The starting design was a 67-residue minibinder whose three helices lay against a largely helical surface of an RNA polymerase sigma-70 factor from Bacteroidaceae.

Target sequence: MDEKRAIALLRQGSHEAFSSIYATYWSKVYNFSRLYTVSTDDAKEAVQSVFVKLWEKRELLDEEKSLEGLLFIMTRNFIFDQDKKHLNEELYRDSVLQAYNEDYIKHHCDLEEQIIAKQLSKHIDLLIDSLPDKQKTAFTLSRKKYLSYKEIAIEMNISEKAVEKLITKALKYLKQNCTLLFIFCSM

Starting binder: QESAAFLFRKVVYILFGDDKEEIKKWIKRAEKALEKLDEDSFEGRMVRSMLKAMKEVLKELEEEENQ

In silico complex, binder last:
């Protein structure tokens, strides 16, 4: 189904159009959520909340505007709302204003890029914090303190081979759970 | 405070360290992904920013090898 037609039909209450849009975008919203959280449950909650609100407020949709942009801004605003129970009317309206303002998007590309970079860095730090203690220690010494495997081995009182195994496991976990790399792989 | 470029370069180092061959591999994957991504999409902009950072880091690592 053509996306402009799907948006217009969704605005009119078509469940078929909603299902088509959900199928197209649910994984993108999920992957975007994972930039901000390591919790798969929180990312699933973001997907559910964003699409429930999209349905509830479908009358505000404009098929000539970026649906992808709106969905991502809704997701960002949901995650940064300290009370995640309230993707409320005001937050939704702010999301529409931000997503539908072509001048805003064009003139704030540098700001958006900085926000993305900070959130990606935060996501990676949260993944590092979730590592088992020895993996976290070895990986942090390597990437944040710039120690060689030999220096890490001395610091942790283990063999260089054990350091290598810890770093390898940490990298496997990060690459499997970093949403940016999922995007690369899904293409 | 910290620039976007600096933050993306930190991410490249965390994920890839100084591994030139791994960086080259992921540059190719990012370039293929950009062929399929909408220029104005969030994914497209994010992948483009990471690609730029990976190329900059690779260039620096190759220049150090020649010095």
């Amino acid at each position: 189904m053509d996306e402009k037609r799907a948006i217009a039909l969704l605005r009119q209450g078509s469940h078929e159009a909603f299902s088509s849009i959900y199928a197209t975008y649910w994984s993108k919203v999920y992957n975007f959520s994972r930039l901000y959280t390591v919790s798969t449950d929180d990312a699933k909650e973001a997907v559910q909340s964003v699409f429930v609100k999209l349905w509830e407020k479908r009358e505000l949709l404009d098929e000539e505007k970026s649906l992808e942009g709106l969905l991502f801004i809704m997701t960002r605003n949901f995650i940064f709302d300290q009370d995640k129970k309230h993707l409320n009317e005001e937050l939704y309206r702010d999301s529409v204003l931000q997503a539908y303002n072509e001048d805003y998007i064009k003139h704030h590309c540098d700001l958006e890029e900085q926000i993305i970079a900070k959130q990606l860095s935060k996501h990676i730090d949260l993944l590092i914090d979730s590592l088992p203690d020895k993996q976290k220690t070895a990986f942090t010494l390597s990437r944040k303190k710039y120690l060689s495997y030999k220096e890490i081995a001395i610091e942790m009182n283990i063999s260089e081979k054990a350091v290598e195994k810890l770093i390898t496991k940490a990298l496997k976990y990060l690459k499997q759970n970093c949403t940016l790399l999922f995007i690369f792989c899904s293409m | 405070q910290e620039s976007a470029a600096f933050l993306f370069r930190k991410v490249v180092y965390i994920l890839f360290g100084d591994d030139k061959e791994e960086i080259k591999k992921w540059i190719k994957r990012a370039e293929k992904a950009l062929e399929k991504l909408d220029e104005d999409s969030f994914e497209g902009r994010m992948v483009r920013s990471m690609l730029k950072a990976m190329k900059e880091v690779l260039k620096e690592l190759e220049e150090e090898e020649n010095q």

Binder helix 1 ran along target Glu113 to Ile124 and reached Arg143. Helix 2 covered target Leu181 to Met187, while helix 3 bridged hydrophobic residues including target Leu35, Ile116 and Phe184. All structures were predicted, and every effect came from comparing computed interfaces, not from measurement. Each trial modified the best design so far, the parent sequence, and substitutions were kept only where stated.

Trial 1 made Phe8Ile/Arg45Lys. Binder Phe8 had rested on target Glu113 and Ala117, and Arg45 had formed a salt bridge with target Glu112. Predicted affinity was essentially unchanged. Ile8 touched only Ala117 and Lys45 kept the bridge, suggesting that preserving hydrophobicity and charge sufficed here.

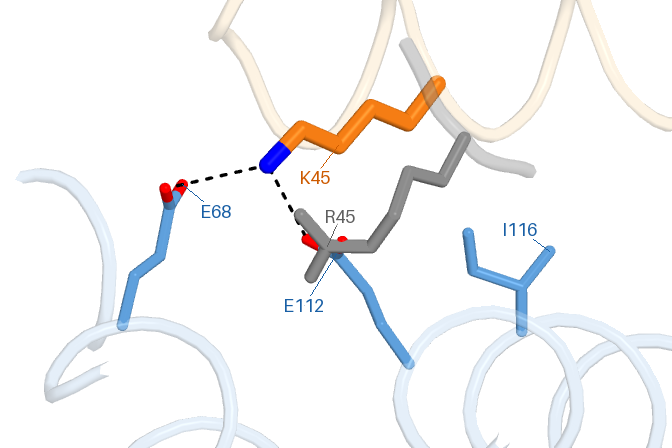
Arg45Lys near target Glu68, Glu112 and Ile116, with the old side chain gray, the new one orange and target residues blue. Here and below, any dashes link polar atoms that lie close in one sampled model; some don't hold up in repeat predictions, and the text doesn't count them.

Trial 2, Glu2Ile/Ala4Ile, replaced a glutamate with a backbone hydrogen bond to target Gln114 and an alanine lying against target Glu113 and Gln114. Predicted affinity fell. Ile2 made no stable contact, Ile4 additionally reached target Asp110, and binder Ala33 lost target Met187. Either the missing hydrogen bond or hydrophobic bulk on a polar patch could have been responsible.

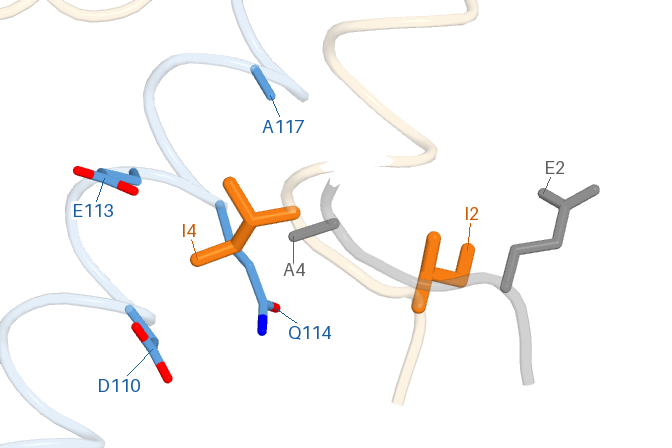
Glu2Ile/Ala4Ile beside target Asp110, Glu113, Gln114 and Ala117.

In trial 3, Ala4Asn/Met50Trp changed the same alanine and a methionine that contacted target Leu120 and Leu180. The variant was predicted to bind worse. Asn4 hydrogen-bonded to the target backbone at Asp110 and Gln114, while Trp50 exchanged Leu120 for target Leu181 and Phe184. Either larger side chain may have fitted poorly.

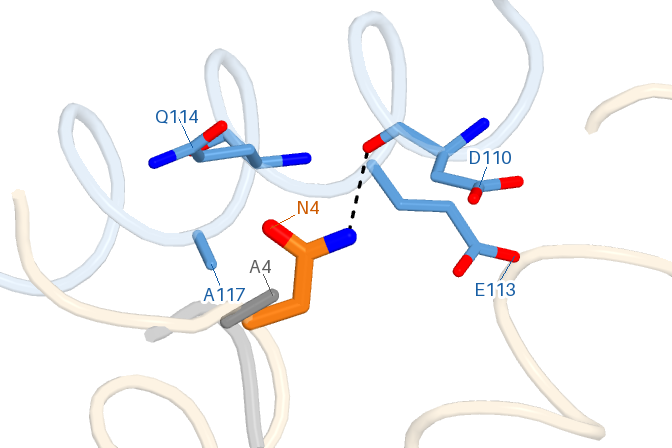
Ala4Asn with target Asp110, Glu113 and Gln114.

Trial 4 tested Ala4Arg alone, again at the contact with target Glu113 and Gln114. Predicted affinity decreased, although Arg4 formed salt bridges with target Asp110 and Glu113. Hydrophobic, polar and charged replacements had now all appeared in poorer variants, suggesting that small size mattered most here.

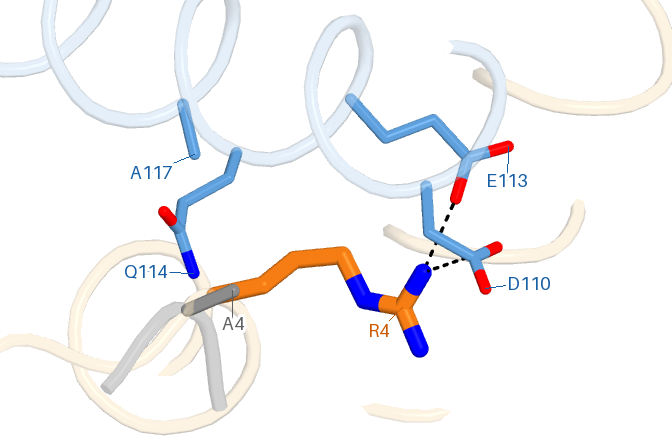
Ala4Arg with target Asp110, Glu113 and Gln114.

Trial 5 introduced Ile14Leu, where isoleucine touched target Ile124 and Phe139 and made a backbone hydrogen bond to Arg143. Predicted affinity held roughly steady. Leu14 lost Phe139 but retained the other interactions, which were apparently enough.

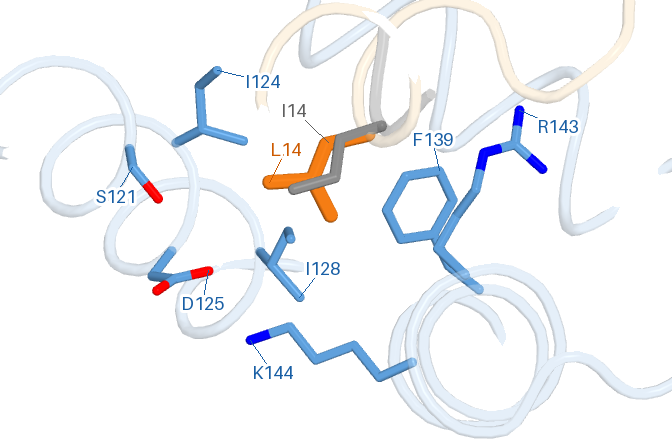
Ile14Leu among target Ile124, Ile128, Phe139 and Arg143.

Trial 6 made Phe8Ala/Glu43Ser. Phe8 had contacted target Glu113 and Ala117, and Glu43 had touched target Lys28 and Ile183 near the like-charged Glu68. The pair was predicted to destabilize the complex. Neither small residue held a contact, and binder Trp26 and Phe42 lost target Cys185 and Leu35, respectively. Lost packing probably outweighed any relief of charge repulsion.

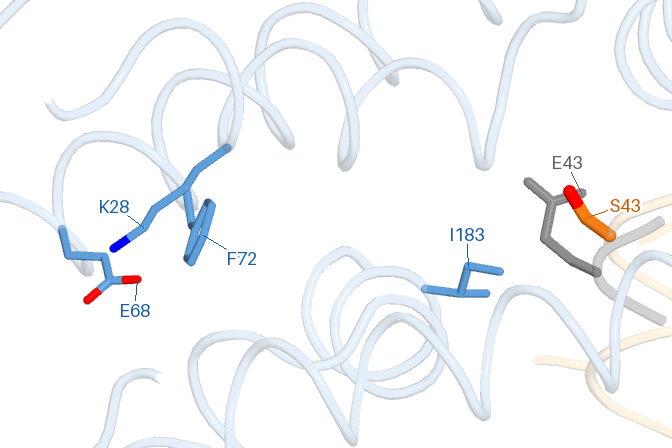
Glu43Ser near target Lys28, Glu68, Phe72 and Ile183.

In trial 7, Phe8Leu replaced the ring lying on target Glu113 and Ala117. The variant was predicted to bind about as well as the parent sequence. Leu8 kept both contacts, and binder Ala4 gained a backbone hydrogen bond to target Gln114. Aromaticity seemed dispensable at position 8 in this background.

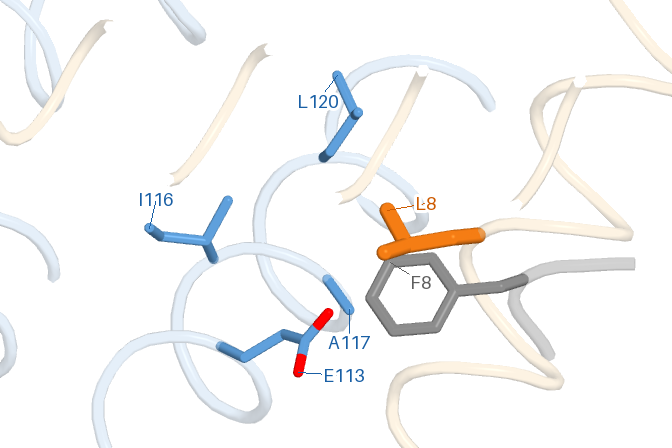
Phe8Leu beside target Glu113, Ile116, Ala117 and Leu120.

Trial 8 made Phe42Tyr/Met50Phe. Phe42 had sat against target Leu35, Phe32, Phe72 and Ile116, and Met50 against target Leu120 and Leu180. Predicted affinity rose, and the variant became the parent sequence. Tyr42 retained only Ile116, while Phe50 met target Leu180 and Phe184. Aromatic packing against Phe184 may have helped, but neither substitution was tested alone.

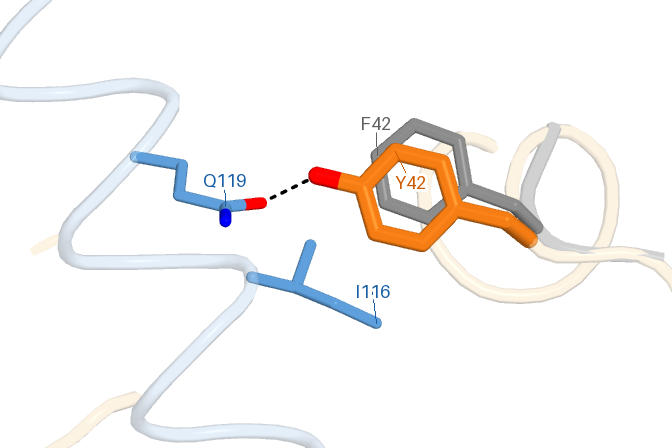
Phe42Tyr near target Ile116 and Gln119, with the old binder superposed on the new pose.

Trial 9, Lys10Phe/Leu61Phe, altered two residues without stable target contacts. Predicted affinity fell sharply. Phe10 only grazed target Arg143 and Tyr146, Phe61 remained unengaged, and binder Ile14 gained packing against Arg143. These contacts did not explain the loss, which might have involved the binder's own fold.

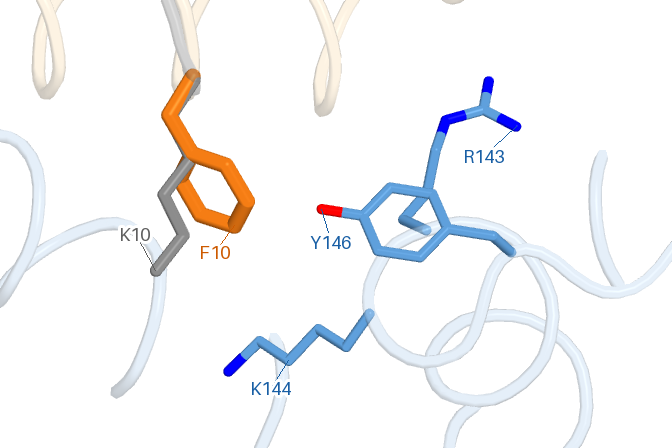
Lys10Phe near target Arg143, Lys144 and Tyr146, with the old binder superposed on the new pose.

Trial 10 introduced Phe8Ile/Ile14Val. Phe8 now reached target Leu120 as well as Glu113 and Ala117, and Ile14 still touched target Ile124 and Phe139. The substitutions were predicted to diminish binding. Ile8 kept only Ala117, whereas Val14 preserved its position's contacts. Binder Val11 and Tyr42 gained target Ser121 and Leu35, respectively, apparently without compensating for the smaller side chains.

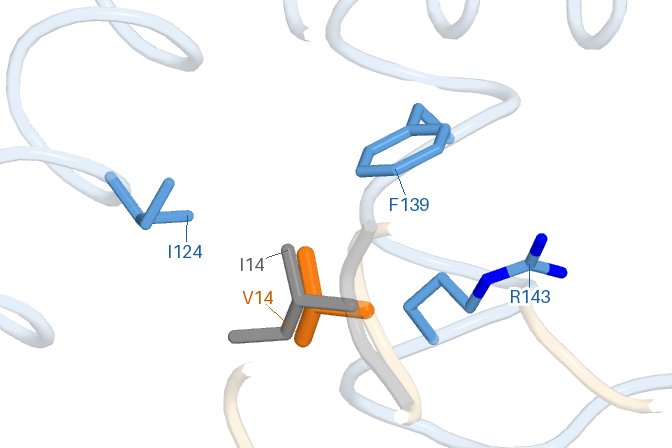
Ile14Val with target Ile124, Phe139 and Arg143, the old binder overlaid on the new pose.

In trial 11, Glu22Gln neutralized the binder's salt-bridge partner for target Lys175. Predicted affinity decreased. Gln22 still hydrogen-bonded to the lysine, and because the two side chains are similar in size, the lost negative charge was the likely cause.

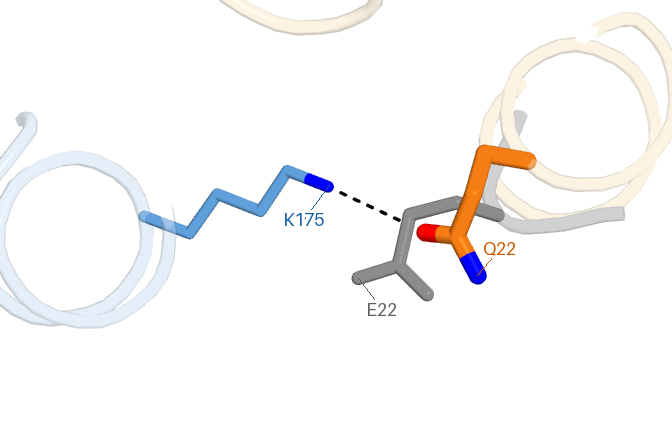
Glu22Gln beside target Lys175.

Trial 12, Gln1Met/Phe8Ile, changed the unengaged first residue and the ring contacting target Glu113, Ala117 and Leu120. This variant was predicted to bind worse. Met1 found no lasting partner and Ile8 again touched only Ala117, making reduced packing a plausible, though not isolated, cause.

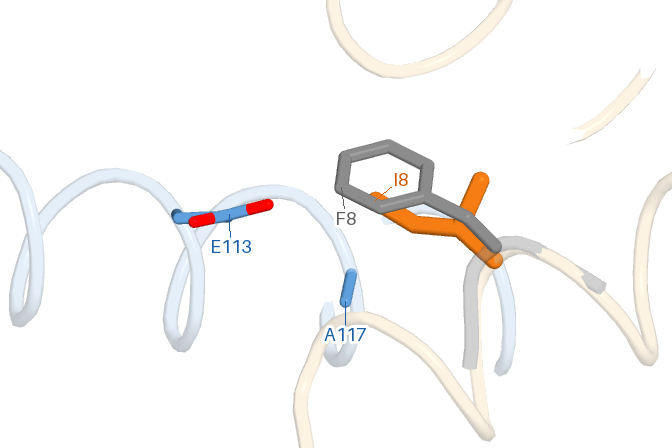
Phe8Ile near target Glu113 and Ala117, the old binder overlaid on the new pose.

Trial 13 made Gln1Trp/Leu15Asp. Gln1 had no stable contact, while Leu15 lay against target Leu181. The pair was predicted to destabilize the complex greatly. The binder could not be placed reliably, so no new contacts could be assigned. Burying a carboxylate among hydrophobic residues is costly and may explain this, although Trp1 could have contributed.

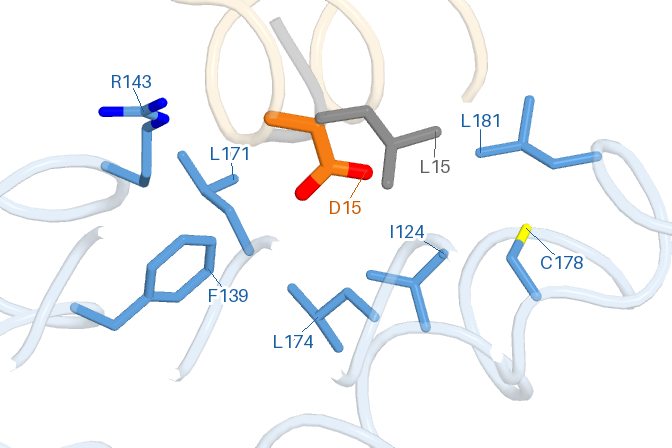
Leu15Asp near target Ile124, Phe139, Leu174 and Leu181, with the variant superposed on the earlier pose.

Trial 14 tested Gln1Met alone at the unengaged terminus. Predicted affinity barely moved, and Met1 made no stable contact. This implicated Phe8Ile in trial 12. Its apparent tolerance in trial 1 may reflect the earlier parent sequence, in which Phe8 had no contact with target Leu120 to lose.

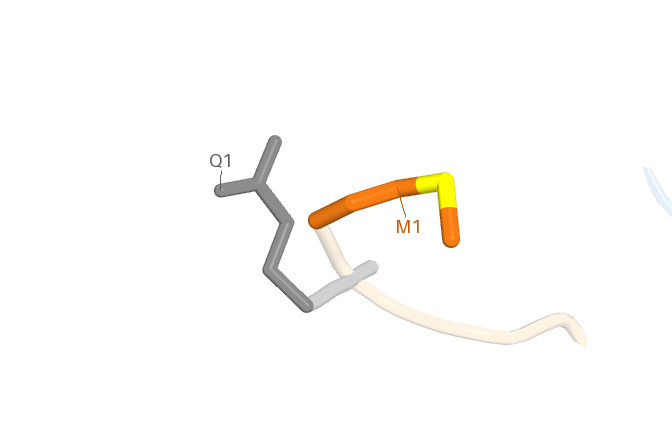
Gln1Met, with no target residue near enough to draw and the old binder overlaid on the new pose.

In trial 15, Leu7Arg replaced a leucine resting on target Ala117 and Lys118. The substitution was predicted to boost binding and entered the parent sequence. Arg7 kept both contacts, presumably through its aliphatic stem, while binder Arg29, Phe50 and Met54 gained target Cys185, Leu120 and Phe184, respectively. With no new salt bridge, the benefit may have come from a shift in how the binder sat.

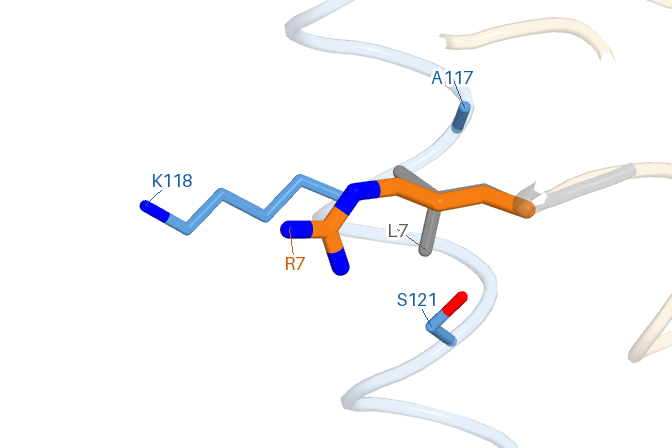
Leu7Arg beside target Ala117, Lys118 and Ser121, the old binder overlaid on the new pose.

Trial 16 made Ala33Arg/Tyr42Ser. In this parent sequence, Ala33 touched target Phe184 and Met187, and Tyr42 touched target Leu35, Tyr36 and Ile116. Predicted affinity fell steeply. Arg33 instead contacted target Ile183 and hydrogen-bonded to its backbone, while Ser42 held no contact. Binder Lys36 and Leu37 lost Met187, and Met46 lost Leu35, suggesting that two hydrophobic patches had loosened together.

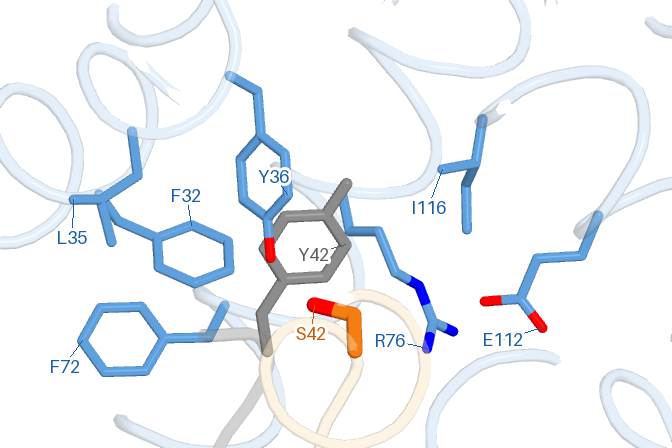
Tyr42Ser among target Phe32, Leu35, Tyr36, Phe72 and Ile116.

The best design, from trial 15, carried Leu7Arg/Phe42Tyr/Met50Phe. It was predicted to bind far better than the starting design, with a confidently modelled interface.

Final binder: QESAAFRFRKVVYILFGDDKEEIKKWIKRAEKALEKLDEDSYEGRMVRSFLKAMKEVLKELEEEENQ

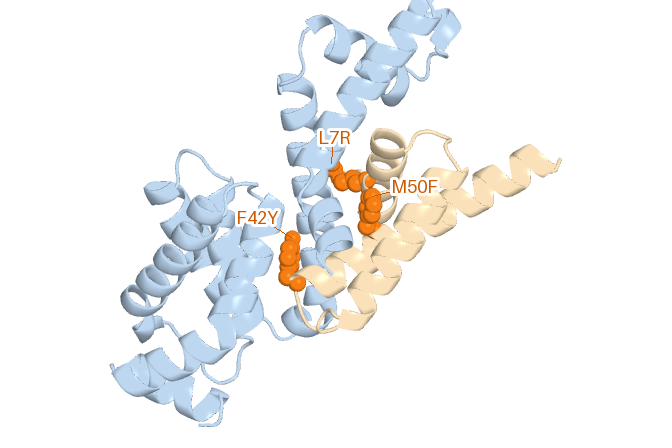
The final complex, with the target pale blue, the binder pale orange and the substituted side chains as orange spheres.

Overall, the predictions favored broad hydrophobic coverage of this target. Binder Phe8, Val11 and Ile14 covered target Ala117, Leu120, Ile124 and Phe139, with Arg7 preferred to leucine alongside them. Binder Leu15, Trp26, Ala30, Ala33, Met46, Val47, Phe50 and Met54 enclosed the target stretch from Leu180 to Met187, centered on Phe184. The aromatic residues Tyr42 and Phe50 were favored as a pair, as were, separately, a small residue at position 4 and an acid at 22 facing target Lys175.

The predictions argued against enlarging Ala4, neutralizing Glu22, or replacing Phe8 with isoleucine once it reached target Leu120. On the weaker evidence of paired substitutions, they also disfavored charge at binder positions 15 and 33, serine at 42 and 43, tryptophan at 50, and phenylalanine at 10 and 61.